Target, an HPr domain-containing protein from Leptotrichiaceae: MVSKSLTFNGPQGMHARPAGALVKKAKEFESKIELVYNGNSFNAKAITKLLSAGIKSGAEITVTADGPDEEKALESVSEFISNIVD

Starting nanobody, numbered sequentially along the chain: QWQLVESGGGLVQAGGSLRLSCTASGFIFRIAVMGWYRQTAGNEREWVAFITIGGETVYADSVKGRFTISRDNAKNTVYLQMNSLKPEDTAVYYCAAQVEGVGGSGDDDADYWGQGTPVTVSS

A model of the two together, with the target as the first chain:
Amino acid sequence: MVSKSLTFNGPQGMHARPAGALVKKAKEFESKIELVYNGNSFNAKAITKLLSAGIKSGAEITVTADGPDEEKALESVSEFISNIVD
Amino acid sequence: QWQLVESGGGLVQAGGSLRLSCTASGFIFRIAVMGWYRQTAGNEREWVAFITIGGETVYADSVKGRFTISRDNAKNTVYLQMNSLKPEDTAVYYCAAQVEGVGGSGDDDADYWGQGTPVTVSS
């Protein structure tokens, strides 16, 4: 299992558009991918979990990846999240 | 207790329409993100459409423009209006709910599930 902490800078939080896009990105990988926020873990492949997480702009989150492609998954998903502008 | 009850499934001709309903028991409805998954034979469940507490909607690409999700908070019910149905839409449709702000580390895509309502679209 690998992890990386980052700041979520999406200006309107984890709303429907970035959440839908993140699910698509995360599903490219076999590894289990989670976002950790305020001590809770949220499955990044589950649209329901992302929409319900309450992640706001400026939130500190940790991305975790655990599986056969965990390093690629972590790097790719973390870069994707860092580039969210909507 | 939190229960989800689906209705509205059945057999319909291609090009036809169905409306699915999912009624939630309890006041948790007002604090839950709700929507629909579907599962075809031999495949994993896939998400279809979700609606947030604030009314924001999200759709899978395969149904966008044909399906509309809505919620009626007074009736504790979400609806999935399915128009222009195709044989590929044939699946068991599951209502799903996730309470906002409550973390879940489980492997499941949502914390609460209905029993499923079958939809068959004949050609």

All structures and outcomes here were predicted computationally, and none was tested by experiment.

## Design 1

Mutating glutamate 56 to arginine and valine 99 to tyrosine reduced predicted binding relative to the starting nanobody. In CDR2, Glu56 had hydrogen-bonded to target His15 and the Ala16 backbone, while Val99 in CDR3 only grazed target Ser52. The variant could not be placed reliably, perhaps because arginine cannot accept hydrogen bonds as glutamate does.

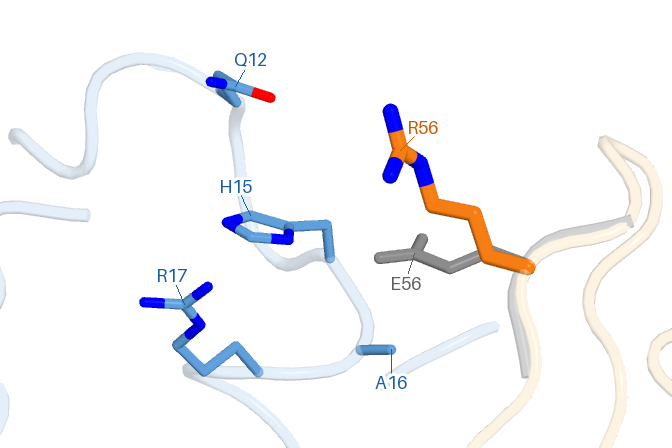
Glutamate 56 (old side chain, gray) to arginine (new, orange), overlaid on the earlier pose, with target Gln12, His15, Ala16 and Arg17 (blue). Throughout, dashed lines are the polar contacts of just the one model drawn; the text goes by what most predictions agree on, which may be fewer bonds.

## Design 2

Our calculations indicated that glutamate 56 to valine with aspartate 107 to serine disfavored complex formation. Valine lacked Glu56's hydrogen-bonding group, and serine lacked the charge behind the CDR3 salt bridge from Asp107 to target Lys32. No dependable pose emerged, and either loss could have mattered.

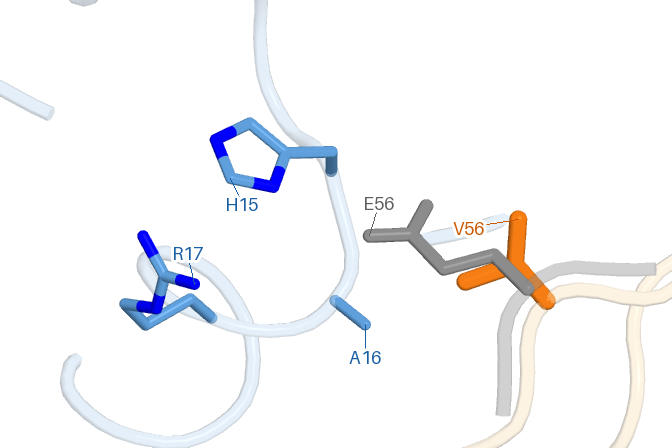
Glutamate 56 to valine, with target His15, Ala16 and Arg17.

## Design 3

Glutamine 98 to phenylalanine and alanine 110 to aspartate, both in CDR3, gave a looser predicted binder. Gln98 had rested against target Thr48, Lys49 and Ser52, making a hydrogen bond to Lys49 that phenylalanine could not supply. Ala110 had only brushed target Thr48 and Lys49. The new contacts were uncertain.

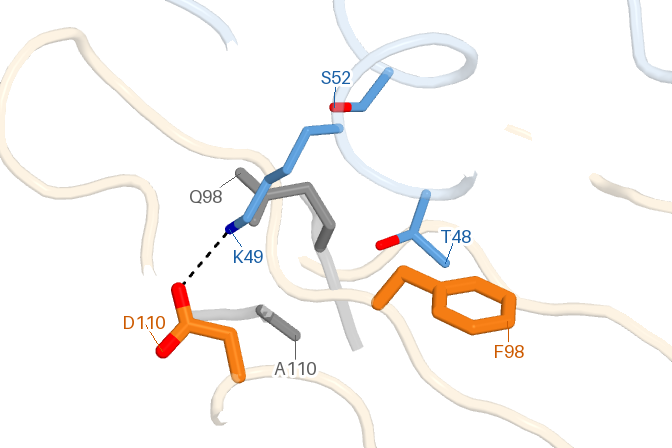
Glutamine 98 to phenylalanine and alanine 110 to aspartate, with target Thr48, Lys49 and Ser52.

## Design 4

With threonine 52 to phenylalanine and glycine 103 to isoleucine, predicted affinity fell, leaving the starting nanobody as the current lead. Thr52 in CDR2 had leaned on target Leu51, and Gly103 in CDR3 had skimmed the target strand from Asn40 to Phe42. The added bulk may have fitted poorly, though no reliable pose confirmed this.

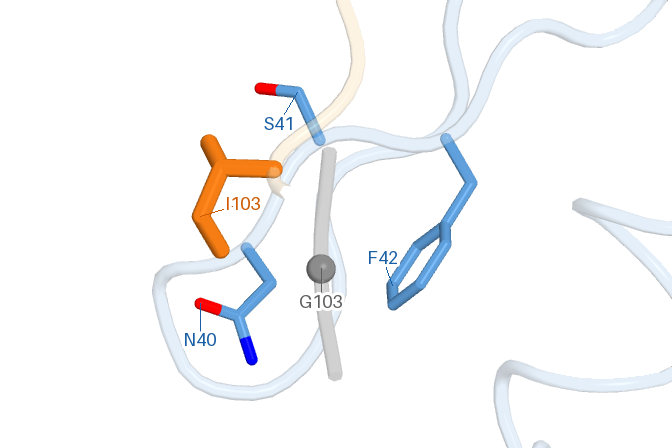
Glycine 103 to isoleucine, with target Asn40, Ser41 and Phe42.

## Design 5

Glycine 104 to proline and glycine 106 to serine improved predicted binding, and both CDR3 mutations were carried forward. Position 104 traded a backbone hydrogen bond with target Ser41 for packing against Asn40, Phe42 and Lys49. Position 106, previously without a stable contact, gained a backbone hydrogen bond to target Lys49.

Nearby, the backbones of binder Asp107 and Asp108 bonded to target Asn43 and Lys49, respectively. However, binder Gln98 lost its hydrogen bond to that lysine, and Asp107 approached the like charge of target Glu34. Replacing flexible glycines may have settled the loop against the target.

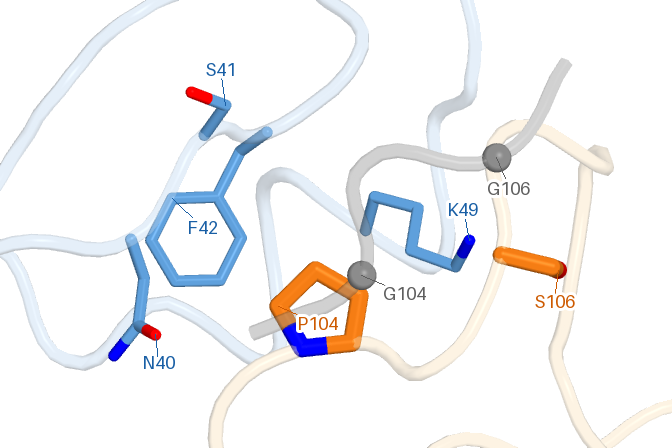
Glycine 104 to proline and glycine 106 to serine, with target Asn40, Ser41, Phe42 and Lys49.

## Design 6

Calculations showed that glutamine 98 to histidine with aspartate 111 to tryptophan strongly disfavored the complex. Binder Gln98 had packed against the target's Thr48, Lys49 and Ser52, and Asp111 in CDR3 had formed a salt bridge with that lysine. The pose was unresolved, with lost charge pairing and crowding both plausible causes.

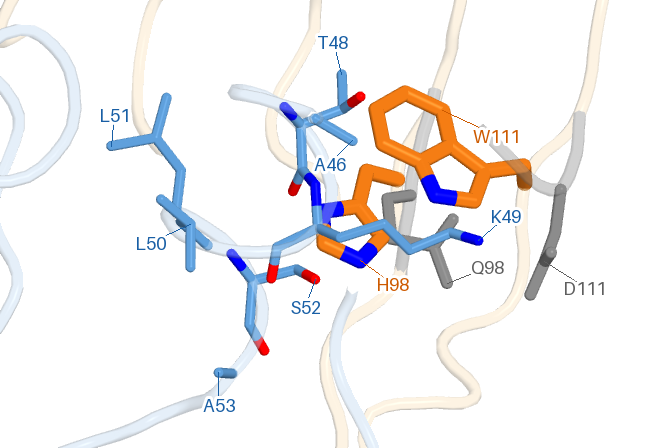
Glutamine 98 to histidine and aspartate 111 to tryptophan, overlaid on the earlier pose near target Thr48, Lys49 and Ser52.

## Design 7

Isoleucine 53 to serine with aspartate 107 to tyrosine gave a tighter predicted binder, which became the current lead. Position 53 in CDR2 made no lasting contact in either form. Binder Tyr107 gave up the salt bridge to target Lys32 but lay against Lys32, Glu34 and Asn43. It kept the backbone hydrogen bond to target Asn43 and added hydrogen bonds to that residue and the Ile33 backbone.

Broader contact and relief of the repulsion from target Glu34 probably helped, although the mutations were not separated.

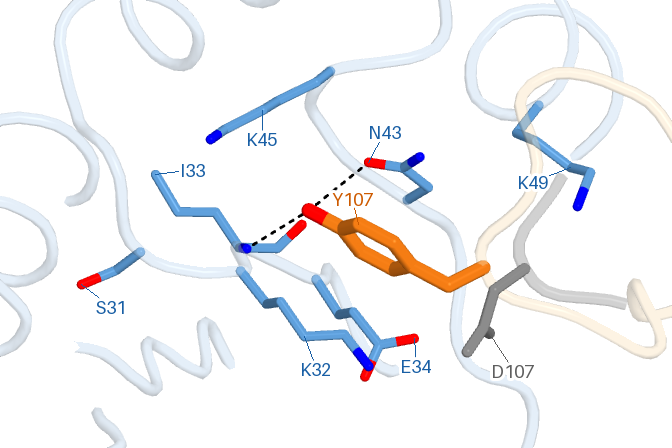
Aspartate 107 to tyrosine, with target Lys32, Ile33, Glu34 and Asn43.

## Design 8

For glutamate 56 to leucine with glutamine 98 to serine, predicted affinity fell sharply. Binder Leu56 scarcely reached target His15 and Ala16, where glutamate had packed and hydrogen-bonded. The shorter Ser98 bonded to target Thr48 instead of packing against Lys49 and Ser52. Binder Tyr37 and Ala110 also lost contacts with target Thr48, as did binder Thr52 with target Leu51, suggesting a wider loosening.

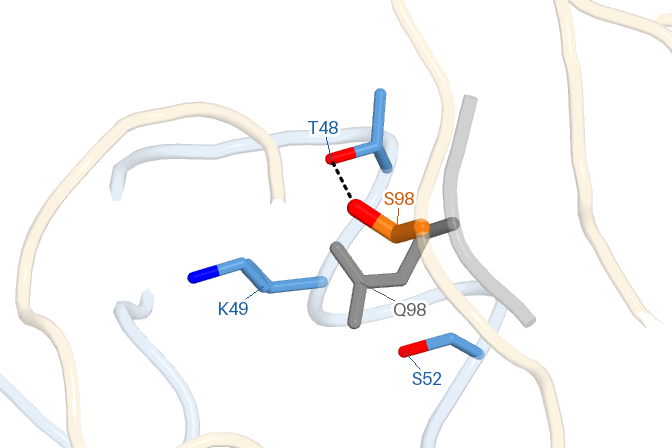
Glutamine 98 to serine, with target Thr48, Lys49 and Ser52.

## Design 9

Tyrosine 107 to aspartate and alanine 110 to aspartate greatly reduced predicted binding. The mutations removed the ring lying along target Lys32, Glu34 and Asn43 and put a charge where alanine had met target Thr48. The variant had no trustworthy pose, but extra carboxylates may have destabilized an already acidic loop.

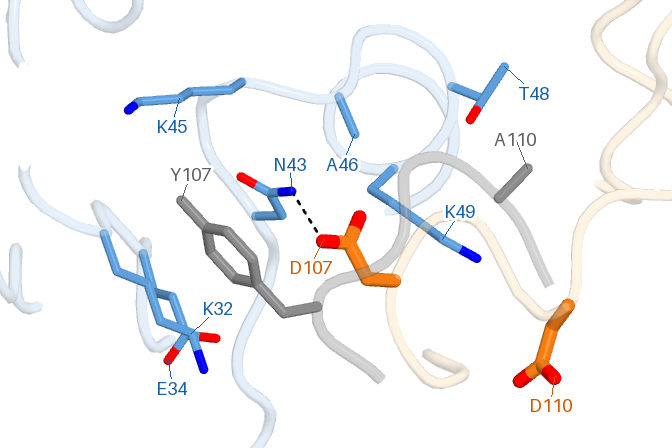
Tyrosine 107 to aspartate and alanine 110 to aspartate, with target Lys32, Glu34, Asn43 and Thr48.

## Design 10

In our calculations, glutamine 98 to tyrosine with glutamate 100 to proline strongly disfavored association. Both original CDR3 residues had contacted target Ser52, and Gln98 also reached target Lys49. Tyrosine may have crowded this helix, or proline distorted the loop, but the placement was too uncertain to tell.

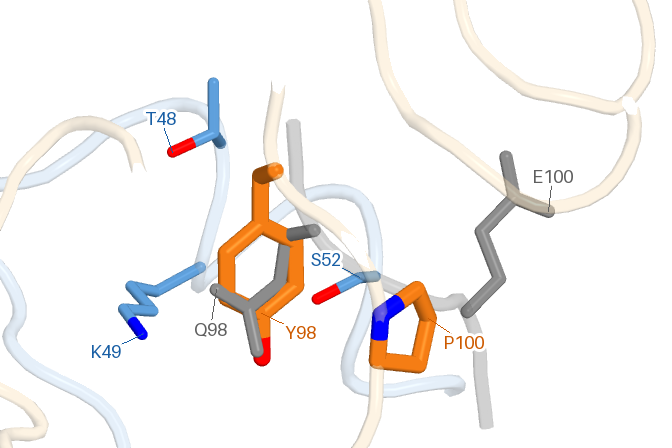
Glutamine 98 to tyrosine and glutamate 100 to proline, with target Thr48, Lys49 and Ser52.

## Design 11

Aspartate 108 to glutamate gave a looser predicted binder than the current lead. The backbone hydrogen bonds from binder positions 108 and 106 to target Lys49 disappeared, although binder Gln98 regained its bond there. Glu108 only grazed target Asn43 and Lys49. With charge unchanged, the extra length presumably disturbed the loop's shape.

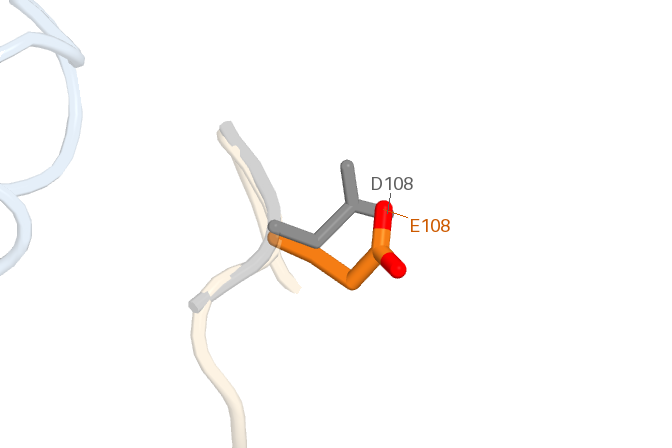
Aspartate 108 to glutamate, with no target residue close enough to draw.

## Design 12

With isoleucine 28 to threonine, predicted affinity rose, and the mutation joined the current lead. Neither residue at this CDR1 position made a persistent target contact. Binder Gln98 recovered its packing against target Thr48, but the contacts did not reveal how the mutation helped.

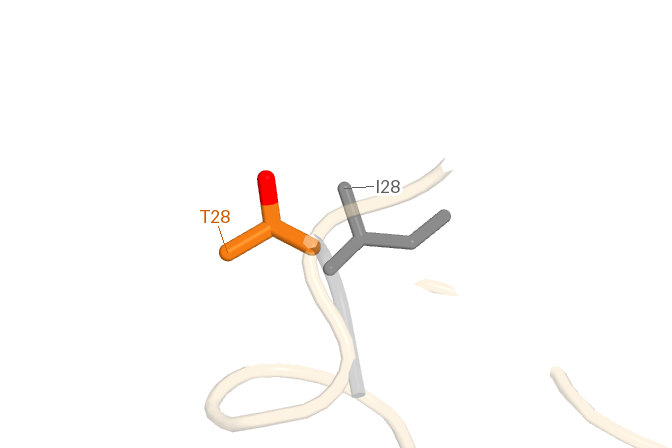
Isoleucine 28 to threonine, with no target residue close enough to draw.

## Design 13

Serine 106 to phenylalanine and aspartate 108 to threonine greatly reduced modelled binding. Both original residues had held target Lys49 through their backbones. No clear pose was obtained, but a bulky ring and a branched side chain may have prevented the loop conformation that those bonds required.

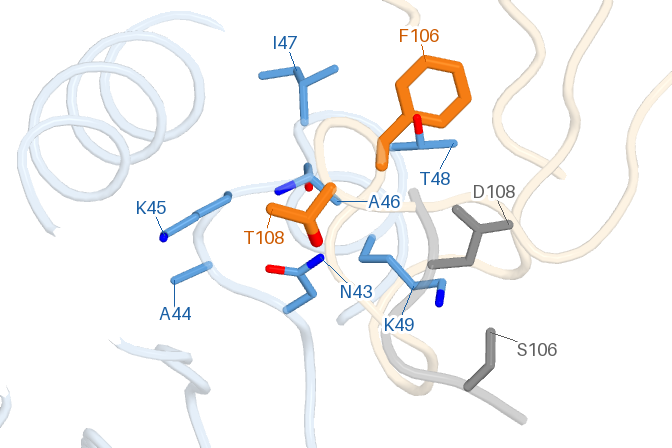
Serine 106 to phenylalanine and aspartate 108 to threonine, overlaid on the earlier pose with target Asn43 through Lys49.

## Design 14

Aspartate 111 to glutamine was calculated to strongly disfavor complex formation. The salt bridge to target Lys49 dwindled to a faint contact. Binder Gln98 gained a hydrogen bond to that lysine, but binder Tyr37, Val58 and Ser106 lost contacts with target Thr48, Ala16 and Lys49, respectively. The negative charge appeared to anchor the surrounding interface.

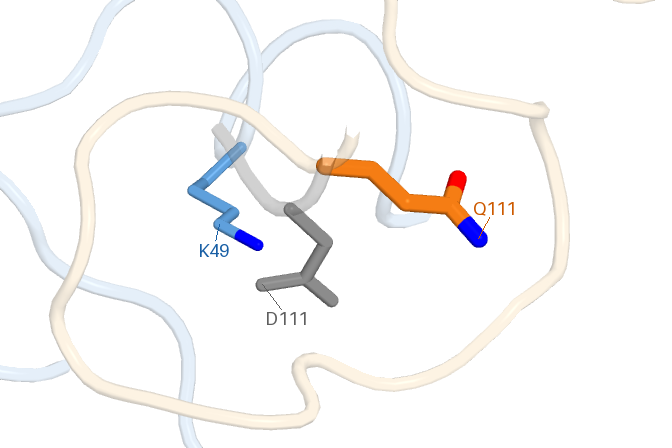
Aspartate 111 to glutamine, with target Lys49.

## Design 15

Tyrosine 107 to tryptophan gave a much looser predicted binder. Tryptophan retained the packing against target Lys32, Glu34 and Asn43 and the backbone bond to Asn43, but lost tyrosine's other hydrogen bonds to target Ile33 and Asn43. Aromatic packing alone seemed insufficient, pointing to a role for the hydroxyl.

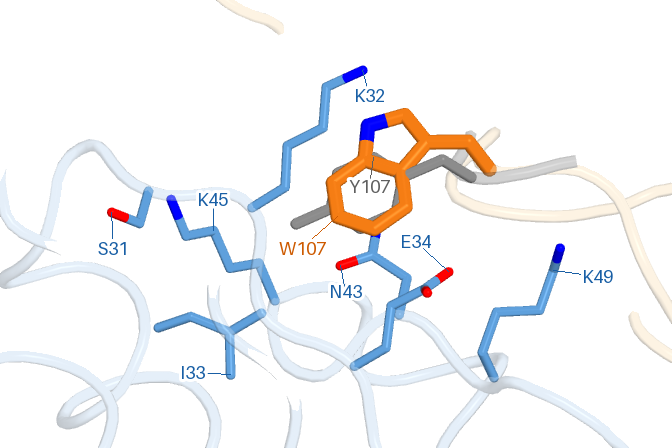
Tyrosine 107 to tryptophan, with target Lys32, Ile33, Glu34 and Asn43.

## Design 16

For valine 33 to serine in CDR1, expected affinity dropped steeply. Packing against target Leu51 and Ser52 gave way to a hydrogen bond with Ser52. Binder Phe50 picked up target Leu51, but binder Glu56 lost its bond to target His15, and binder Asp109 and Ala110 lost contacts with target Thr48. A polar bond apparently could not replace valine's nonpolar fit.

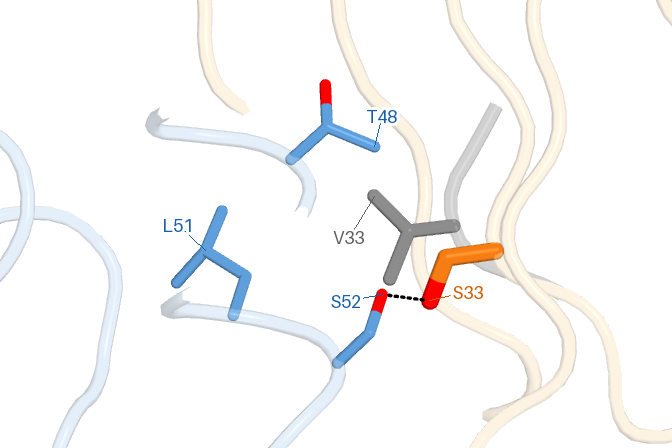
Valine 33 to serine, with target Thr48, Leu51 and Ser52.

## Design 17

Phenylalanine 50 to tyrosine greatly reduced predicted binding. Phe50 in CDR2 had sat against the target helix at Ile47 and Thr48, and the variant could not be positioned with confidence. The added hydroxyl may have lacked room or a hydrogen-bonding partner there.

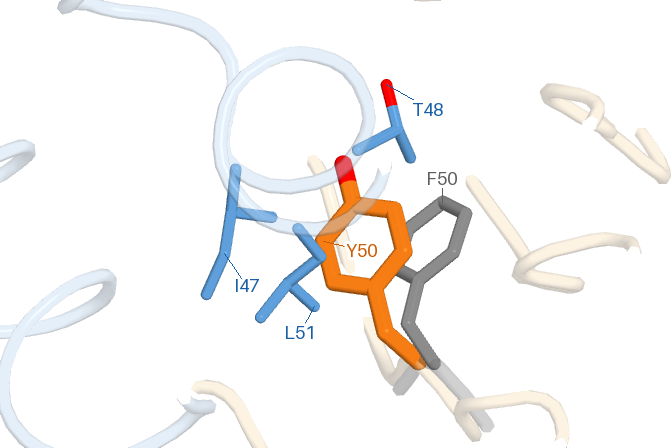
Phenylalanine 50 to tyrosine, with target Ile47, Thr48 and Leu51.

## Design 18

Our calculations indicated that alanine 110 to tyrosine strongly disfavored the complex. Alanine's methyl group had fitted against target Thr48. The new contacts could not be established, but the ring was probably too large for that space.

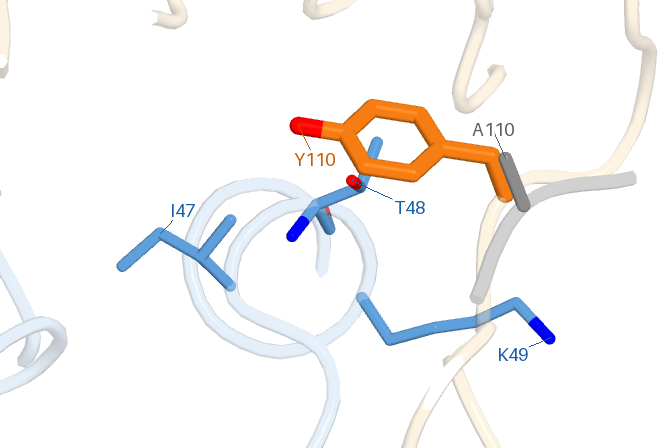
Alanine 110 to tyrosine, overlaid on the earlier pose with target Ile47, Thr48 and Lys49.

## The final lead

Design 12 was the best overall: QWQLVESGGGLVQAGGSLRLSCTASGFTFRIAVMGWYRQTAGNEREWVAFITSGGETVYADSVKGRFTISRDNAKNTVYLQMNSLKPEDTAVYYCAAQVEGVGPSSYDDADYWGQGTPVTVSS

It carried Thr28, Ser53, Pro104, Ser106 and Tyr107. Its predicted binding ranked far above the start's, with moderate confidence in the modelled interface.

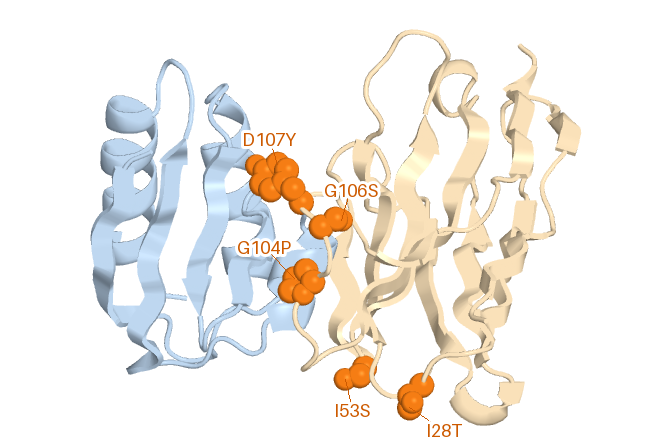
The final complex, with the target pale blue, the binder pale orange and side chains that differ from the start as orange spheres.

## What the target favored

The predictions favored nonpolar packing on the target helix from Ile47 to Ser52, supplied by binder Val33, Trp47, Phe50 and a small Ala110, alongside the polar Tyr37, Thr52 and Gln98. They also favored an acidic binder Asp111 opposite target Lys49 and, judging only from paired mutations, a hydrogen-bonding Glu56 beside target His15 and Ala16.

In CDR3, the preferred combination had Pro104 against target Phe42, short residues at 106 and 108 presenting their backbones to target Lys49, and Tyr107 both packing and hydrogen-bonding along the target's strands.

Single mutations predicted to weaken binding marked what to avoid in the binder: serine at 33, an added hydroxyl at 50, tryptophan at 107, a longer acid at 108, a large ring at 110 and a neutral amide at 111.